# An antibody Fv against bacterial riboflavin synthase

The binder covers a patch of bacterial riboflavin synthase made of several strands, the loops beside them and a short helical stretch. This surface mixes exposed backbone and small residues with arginines and glutamates.

Target sequence: MFTGLVREVGRVEAVERSGEGAEIVVAAELARELEPGDSIAVDGVCLTAVDTAPSRFRVQAMAETLRRSTLGELAAGTRVNLEPALAVGDRLGGHIVQGHVDGVAEVVGCAAEGFARRVEVRPPARLLRYIVEKGSVALAGVSLTVAAVAESTFSVALIPETQERTTLGELAAGSRVNIEVDVLAKHVDRLVREYVHNLPAAGAGEAGR

Starting heavy and light chains: VH: QVQLQQSDAELVKPGASVKISCKASGYDFTSYLMHWAKQKPEQGLEWIGYINPQSGNTKYNEKFKGKATLTADKSSSTAYMQLNSLTSEDSAVYFCKRNDDLHWGQGTTLTVSS VL: DIQMTQSPASLSVSVGETVTITCRASENTDLNLAWYQQKQGKSPQLLVYAADILKDGVPSRFSGSGSGTQYSLKINSLQSEDFGSYYCQHVFDNRETFGGGTRLEIK

Predicted starting complex, target first:
Amino acid sequence: MFTGLVREVGRVEAVERSGEGAEIVVAAELARELEPGDSIAVDGVCLTAVDTAPSRFRVQAMAETLRRSTLGELAAGTRVNLEPALAVGDRLGGHIVQGHVDGVAEVVGCAAEGFARRVEVRPPARLLRYIVEKGSVALAGVSLTVAAVAESTFSVALIPETQERTTLGELAAGSRVNIEVDVLAKHVDRLVREYVHNLPAAGAGEAGR
Amino acid sequence: QVQLQQSDAELVKPGASVKISCKASGYDFTSYLMHWAKQKPEQGLEWIGYINPQSGNTKYNEKFKGKATLTADKSSSTAYMQLNSLTSEDSAVYFCKRNDDLHWGQGTTLTVSS
Amino acid sequence: DIQMTQSPASLSVSVGETVTITCRASENTDLNLAWYQQKQGKSPQLLVYAADILKDGVPSRFSGSGSGTQYSLKINSLQSEDFGSYYCQHVFDNRETFGGGTRLEIK
């Protein structure tokens, strides 16, 4: 479990691909806090450290993870957001982030908005139903509030701290970014759909879609 | 309020080059990708590529590499598509569009005739 | 590259009829499919996005459906203003792919 509060921006040192997945070596100061077997989110993807050293660690990503996330695009020199898994007694400063990326979204546009950058994002179409104004979403492991929802997109506002302390300051029109929708929205949607499906046809207005 | 105004129809000879413009207004031109598409009556719509006006970065459909060159001028909020070594197969209507799929230019008819 | 096969290529129909246009993708599009209407001499206009969501202002006689590799656009009780061409579209990694189009003509 994670919070979506990025601890550090690391740098990919090496990627070794195989038919079953990839091994990824990441340089990071927080590597000194990791032990083999620990969970860490890399751009919002929950991975297990298989080897650690004072300034770097190695994770394994399965082939499915590479296909469903931006991790398949990693190369030496790529910067990545890092968050170690929650320990007992840690604060939940963002929202509940599982580290189970739902897909890859596309940045449609980026514009200055006062001190912030407004980023317009097109998620995979199947995720639109889980994204609501003022709800939570994680982009590349960063917990964000949805500022607005449009036809096929939503927008977030990146405050200066988020731009400086995460890879989200690098987003531009056309960027690809991991997205995880709020797990609570999924559960609520499933329960509402089951309730509506079981309603008798009473001639009242329709509920849901 | 968002508008994409394309240059006028062109009549050109085979072997020449042409540069079609797409002037944007009503938004920050550098905030979105600009796409280009080709339409022939018999072949429908084909995606040509896009440009990021902020960075100048482009991506092309392989079919159009070497045929089309996309550029953008931030100061005039105008995207350009240059088509080289024209043949009758290049005769079509060409559209610019924003990557939000909601805003298209009006189209520019290109006729390549001897 | 993904390929989009649209059928039929053309239809001759009368006002008041119901039509269905189909779009088949060579790969799962995961509902990332849009439909456009294009009237003679005009640019394409978005009708449906995310496979089945109507753009604001589109009449309810239009509907999209499908999943995976098979998608449809249905027009109930066709009106005279509905004649023109229709295209499906898929977008992935900022690459756009269009179907071959369907020309809808007055019988």
């Amino acid at each position: 479990m994670f919070t979506g509060l990025v601890r550090e921006v690391g740098r990919v040192e090496a990627v070794e691909r195989s038919g079953e997945g990839a091994e990824i070596v990441v340089a990071a100061e927080l590597a000194r806090e990791l032990e083999p077997g620990d969970s860490i989110a890399v751009d919002g993807v929950c991975l297990t450290a298989v080897d650690t050293a004072p300034s770097r660690f190695r994770v394994q990503a399965m082939a499915e993870t590479l296909r469903r996330s931006t991790l398949g695009e990693l190369a030496a020199g790529t910067r990545v957001n890092l968050e170690p898994a929650l320990a007992v007694g840690d604060r939940l400063g963002g929202h509940i982030v599982q580290g189970h990326v739902d897909g890859v979204a596309e940045v449609v546009g980026c514009a200055a908005e006062g001190f912030a950058r407004r980023v317009e994002v097109r998620p995979p179409a199947r995720l639109l139903r889980y994204i609501v104004e003022k709800g939570s979403v994680a982009l590349a492991g960063v917990s964000l509030t949805v500022a607005a929802v449009a036809e096929s997109t939503f927008s977030v506002a990146l405050i200066p701290e988020t731009q400086e302390r995460t890879t989200l300051g690098e987003l531009a029109a056309g960027s690809r970014v991991n997205i995880e929708v709020d797990v609570l929205a999924k559960h609520v949607d499933r329960l509402v759909r089951e309730y509506v499906h079981n309603l008798p046809a009473a001639g009242a207005g329709e509920a849901g879609r | 309020q968002v508008q994409l105004q394309q240059s006028d129809a062109e009549l050109v000879k085979p072997g020449a080059s042409v540069k079609i413009s797409c002037k944007a207004s009503g938004y920050d031109f550098t905030s979105y990708l600009m796409h280009w598409a080709k339409q022939k009556p018999e072949q429908g719509l084909e995606w040509i590529g896009y440009i990021n006006p902020q960075s100048g970065n482009t991506k092309y459909n392989e079919k159009f590499k070497g045929k089309a060159t996309l550029t953008a001028d931030k100061s005039s909020s105008t995207a350009y598509m240059q088509l080289n070594s024209l043949t009758s197969e290049d005769s079509a209507v060409y559209f610019c569009k924003r990557n939000d799929d909601l805003h298209w230019g009006q189209g520019t008819t290109l006729t390549v005739s001897s | 590259d993904i390929q989009m096969t649209q059928s039929p290529a053309s239809l001759s129909v009368s006002v008041g009829e119901t039509v269905t246009i189909t779009c088949r993708a060579s790969e799962n599009t995961d509902l990332n499919l849009a439909w456009y209407q294009q009237k003679q001499g005009k640019s394409p206009q978005l009708l449906v996005y995310a496979a089945d969501i109507l753009k604001d202002g589109v009449p309810s006689r239009f509907s999209g459906s499908g999943s995976g590799t098979q998608y449809s656009l249905k027009i109930n009780s066709l009106q005279s203003e509905d004649f023109g061409s229709y295209y499906c579209q898929h977008v992935f990694d900022n690459r756009e792919t269009f179907g071959g189009g369907t020309r809808l003509e007055i019988k």

Numbering runs sequentially along each chain, without an antibody numbering scheme. Binder residues are marked heavy or light. All structures and outcomes here are computed, and none has been tested by experiment.

## CDR-L2 and the CDR1 loops

What happens in round 1, with light I to V at position 53 and light K to A at position 55?

The pair underperforms the starting design in silico. Light I53 only brushes target L128 and valine loses that touch, while position 55 stays marginal against target E151. Elsewhere, light N32 loses its hydrogen bond to the target A125 backbone, light Y49 loses one to E151, and light D93 comes near the like-charged target E106. The cost may be indirect, and cannot be assigned to either mutation.

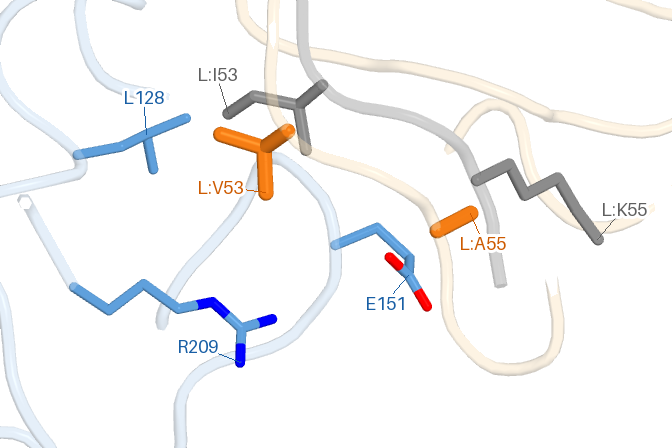
Light I53V and K55A near target L128 and E151, with old side chains gray, new ones orange and target residues blue. Only one of the repeated predictions is pictured each time, with dashes for its possible hydrogen bonds; the description keeps to bonds found in a majority of the models.

How does heavy Y to L at position 32 fare in round 2?

The calculation strongly disfavors it, and finds no reliable binding pose. Heavy Y32 lies against target V108 and G109 and hydrogen-bonds to E120. Leucine has neither the flat ring nor the hydroxyl, so it probably cannot fill this combined role.

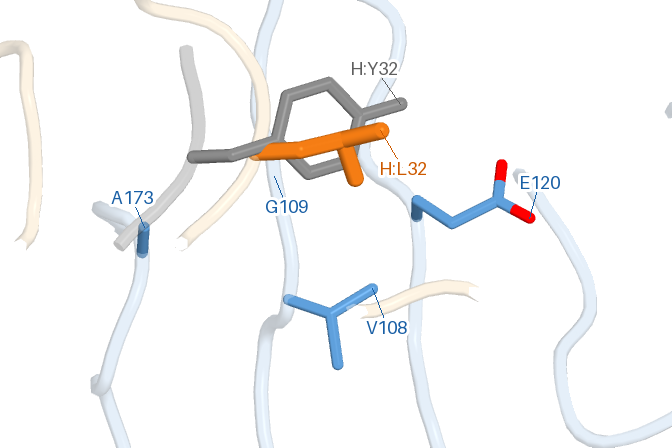
Heavy Y32L beside target V108, G109 and E120.

What does round 3 show for heavy S to T at position 31?

This variant is a poorer predicted binder. Threonine keeps the backbone-to-backbone hydrogen bond with target C110 and rests on C110 and A111, but loses serine's side-chain bond to the C110 backbone. That loss may not be the whole explanation, since a branched side chain could also sit awkwardly so near the strand.

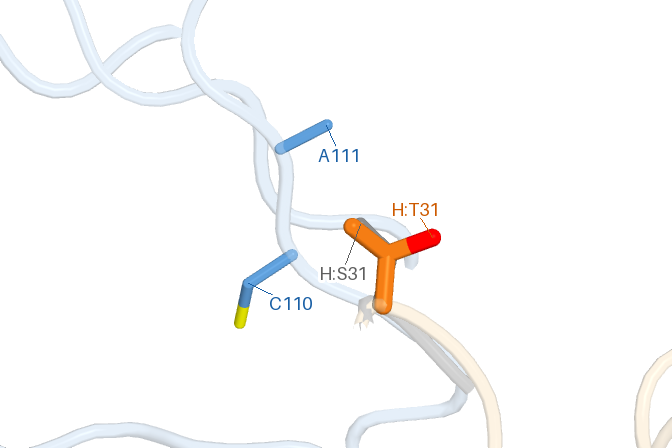
Heavy S31T next to target C110 and A111.

What comes of round 4, pairing heavy Y to E at position 32 with light D to E at position 30?

By the model, the result is far less likely to bind, and no pose is trustworthy. Glutamate removes the heavy Y32 ring and would bring negative charge toward target E120. Light D30 forms a salt bridge with target R126, which a longer acid might disturb, though that mutation is not tested alone.

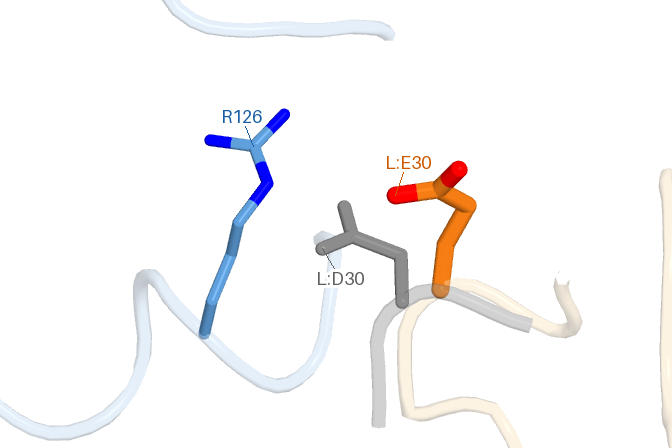
Light D30E near target R126, with the variant laid onto the earlier design's pose.

## The CDR3 loops and their surroundings

What is the effect of light N to F at position 94 in round 5?

It outperforms the starting design in silico and becomes the current lead. Asparagine hydrogen-bonds to the target G174 backbone and, through its own backbone, to E106. Phenylalanine instead spreads across target E106, V107, G174 and S175, suggesting that broad ring packing is worth more here than a small polar group. Heavy L102 and light K55 also settle against target E151, while light A50 leaves A125.

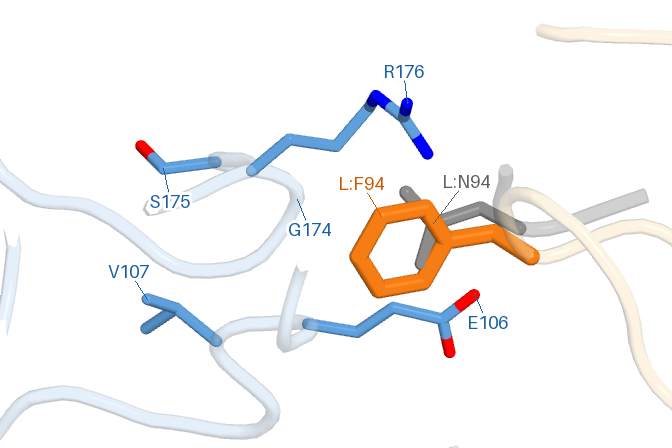
Light N94F among target E106, V107, G174 and S175.

Round 6 combines heavy S to D at position 31 with heavy D to P at position 101. How does it compare?

The calculation favors the pair, and both mutations join the current lead. Heavy D31 keeps the backbone pairing with target C110. Like threonine, it lacks serine's extra hydrogen bond, so that bond is evidently dispensable in this setting.

Proline gives up the heavy D101 salt bridge with target R122, but heavy D100 takes it over and packs against V108 as heavy N99 withdraws. Proline may reshape the loop, although the two mutations' contributions cannot be separated.

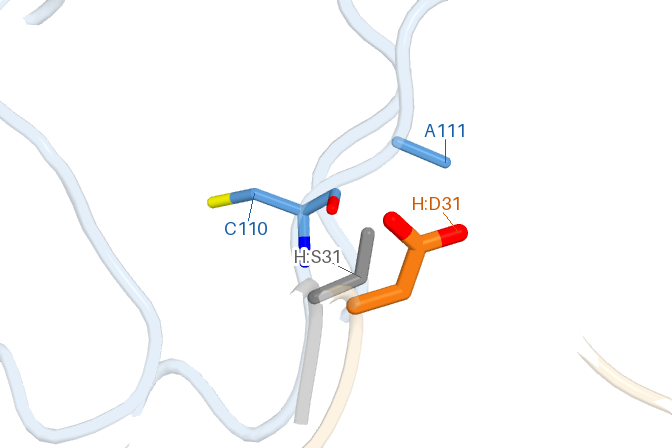
Heavy S31D alongside target C110 and A111.

What follows in round 7 from light I to R at position 53 and light R to I at position 95?

Predicted binding is essentially unchanged, so the current lead stays. Light R53 reaches target L128, where isoleucine has no lasting contact, while heavy D100 loses its packing on R122. Neither residue at light 95 engages the target steadily.

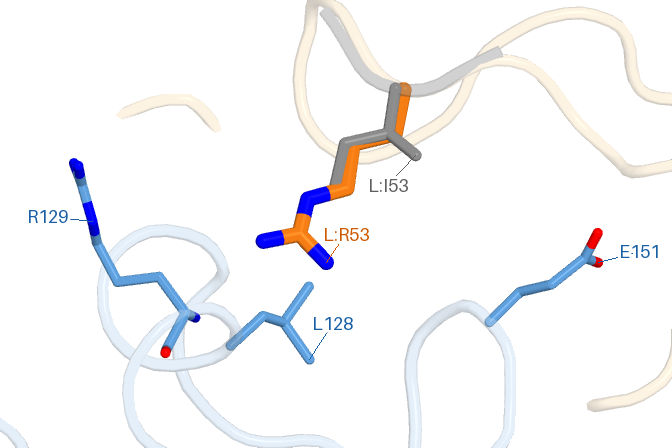
Light I53R near target L128, R129 and E151.

## Contacts across both chains

Round 8 changes heavy Y to K at position 50, along with light N to S at position 32, Y to P at position 49 and D to L at position 93. What results?

This design is a far poorer predicted binder, with no dependable pose. Heavy Y50 only grazes target G174, and light N32 rests on A125. Light Y49, a framework residue, packs on target E151 and S152 and bonds to the E151 backbone, while light D93 forms a salt bridge with R176. Losing the latter ring and charge is a plausible cause, but no single mutation can be blamed.

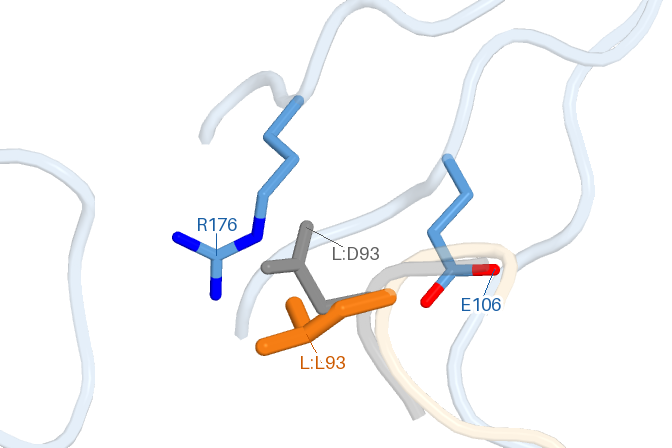
Light D93L near target E106 and R176, with the variant laid onto the earlier design's pose.

How does the model treat round 9, with heavy L to F at position 33 and Y to G at position 50, plus light D to Q at position 30 and V to L at position 91?

It strongly disfavors the set and cannot place the binder with confidence. Heavy L33 fits against target A173 and G174, where a ring might crowd the backbone, and glutamine cannot keep the light D30 salt bridge to R126. Heavy Y50 and light V91 make only slight contact, but may support nearby loops.

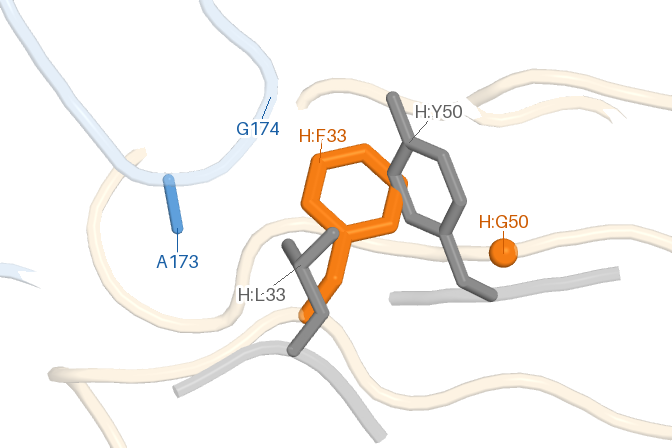
Heavy L33F and Y50G by target A173 and G174.

What about round 10, with heavy Y to P at position 32 and L to R at position 33, and light Y to E at position 49 and D to S at position 56?

The variant underperforms badly in silico, again without a credible pose. Both tyrosine rings are gone, a charge replaces the nonpolar heavy L33, and light E49 would face the acidic target E151. Removing light D56 should ease repulsion with E151, but any benefit is hidden.

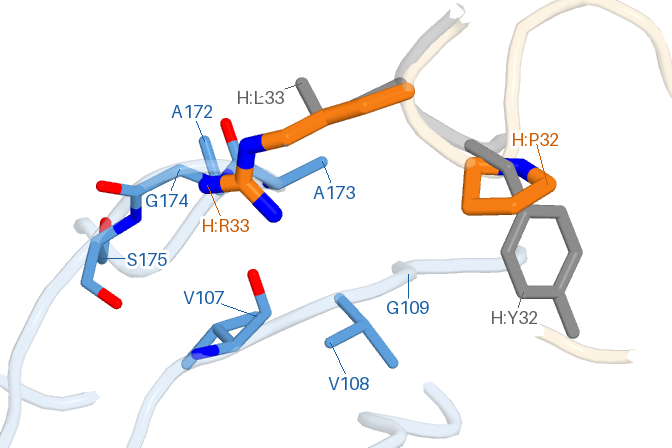
Heavy Y32P and L33R near target V108, G109, A173 and G174, with the variant laid onto the earlier design's pose.

## Around the target's charged residues

What does light D to E at position 93 do in round 11?

It makes the design much less likely to bind, by the model. Glutamate keeps the backbone hydrogen bond to target E106 and the packing and salt bridge with R176, so the contacts do not explain the drop. Preserving charge is not enough here, perhaps because side-chain length matters.

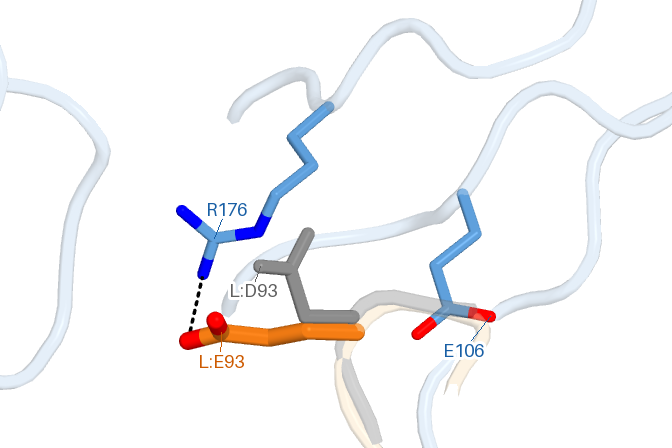
Light D93E with target E106 and R176.

And light I to R at position 53 on its own, in round 12?

It performs about level with the current lead in silico and is not kept. Arginine again lies against target L128, but this added contact brings no clear predicted gain.

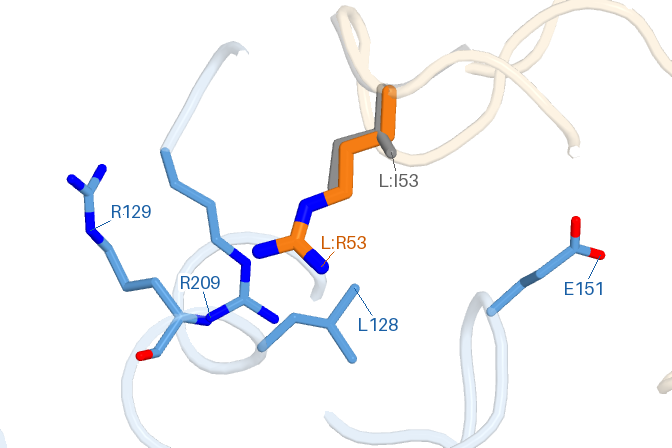
Light I53R beside target L128, R129 and E151.

Round 13 makes four light mutations: N to D at position 32, I to R at position 53, D to R at position 56 and F to E at position 92. Where does that leave the design?

It is a better predicted binder, and all four enter the current lead. Light D32 keeps asparagine's packing on target A125, bonds to its backbone and forms a salt bridge with R122. Heavy D100 lets go of R122, while light V91 now packs against it.

Light R56 removes a like-charge pairing with target E151 and hydrogen-bonds to it through its own backbone. Light R53 meets L128, and light E92 is peripheral, as phenylalanine is. Better charge matching is a reasonable inference, though the credit belongs to the set.

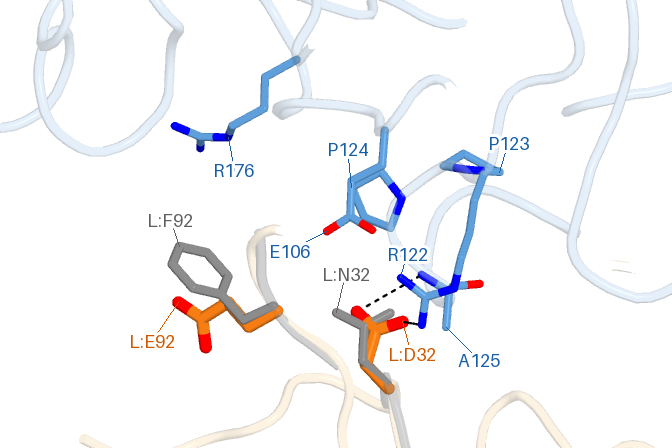
Light N32D and F92E near target E106, R122, A125 and R176.

What does round 14 give, with heavy Y to N at position 50 and P to K at position 101, and light R to K at position 53 and D to W at position 93?

The calculation disfavors it by a wide margin. Light W93 packs on target R176 but loses the salt bridge and the backbone bond to E106. Heavy K101 puts positive charge near R122, and the light D32 salt bridge disappears. Heavy N50 and light K53 make little or no contact, and heavy D100 leaves target S152 and T153 as heavy N99 returns to V108 and R122. Poorer charge matching probably contributes.

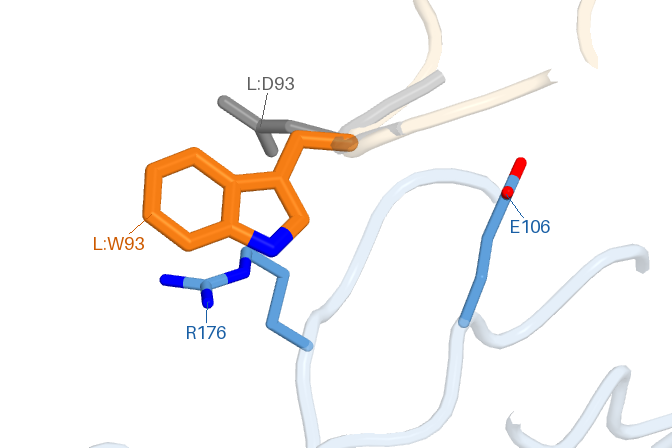
Light D93W near target E106 and R176.

## What this target wants from a binder

The round 13 design is the best overall, and a far better predicted binder than the start. It carries heavy S31D and D101P, and light N32D, I53R, D56R, F92E and N94F.

Its sequences are: VH: QVQLQQSDAELVKPGASVKISCKASGYDFTDYLMHWAKQKPEQGLEWIGYINPQSGNTKYNEKFKGKATLTADKSSSTAYMQLNSLTSEDSAVYFCKRNDPLHWGQGTTLTVSS VL: DIQMTQSPASLSVSVGETVTITCRASENTDLDLAWYQQKQGKSPQLLVYAADRLKRGVPSRFSGSGSGTQYSLKINSLQSEDFGSYYCQHVEDFRETFGGGTRLEIK

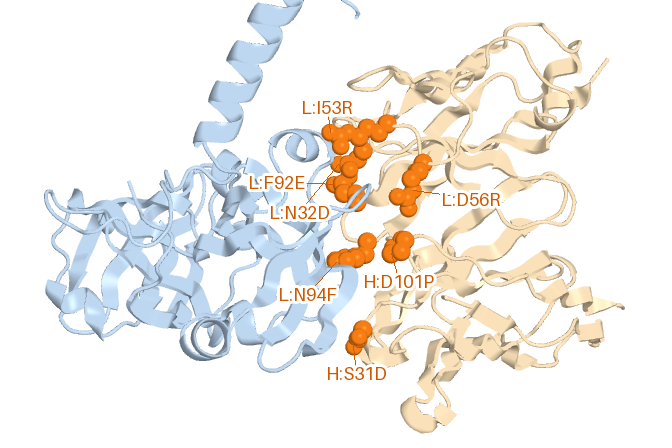
The whole final complex, with the target pale blue, the binder pale orange and side chains that differ from the start as orange spheres.

The predictions favor aromatic rings on the target's shallow surfaces: heavy Y32 at G109 and E120, light F94 by V107 and G174, and, on less direct evidence, light Y49 at E151 and S152. The best design also keeps a compact nonpolar heavy L33 against A173 and G174, with backbone hydrogen bonds from heavy D31 to C110 and from heavy N52 to A173.

The favored charge pattern sets short acids against the target's arginines: light D30 at R126, light D32 at R122 and light D93 at R176. Light 53 and 95 appear more tolerant.

The calculations argue against replacing heavy Y32, putting threonine at heavy 31 or lengthening light D93, even to glutamate. Combined mutations also suggest avoiding positive charge near target R122 and negative charge near E151.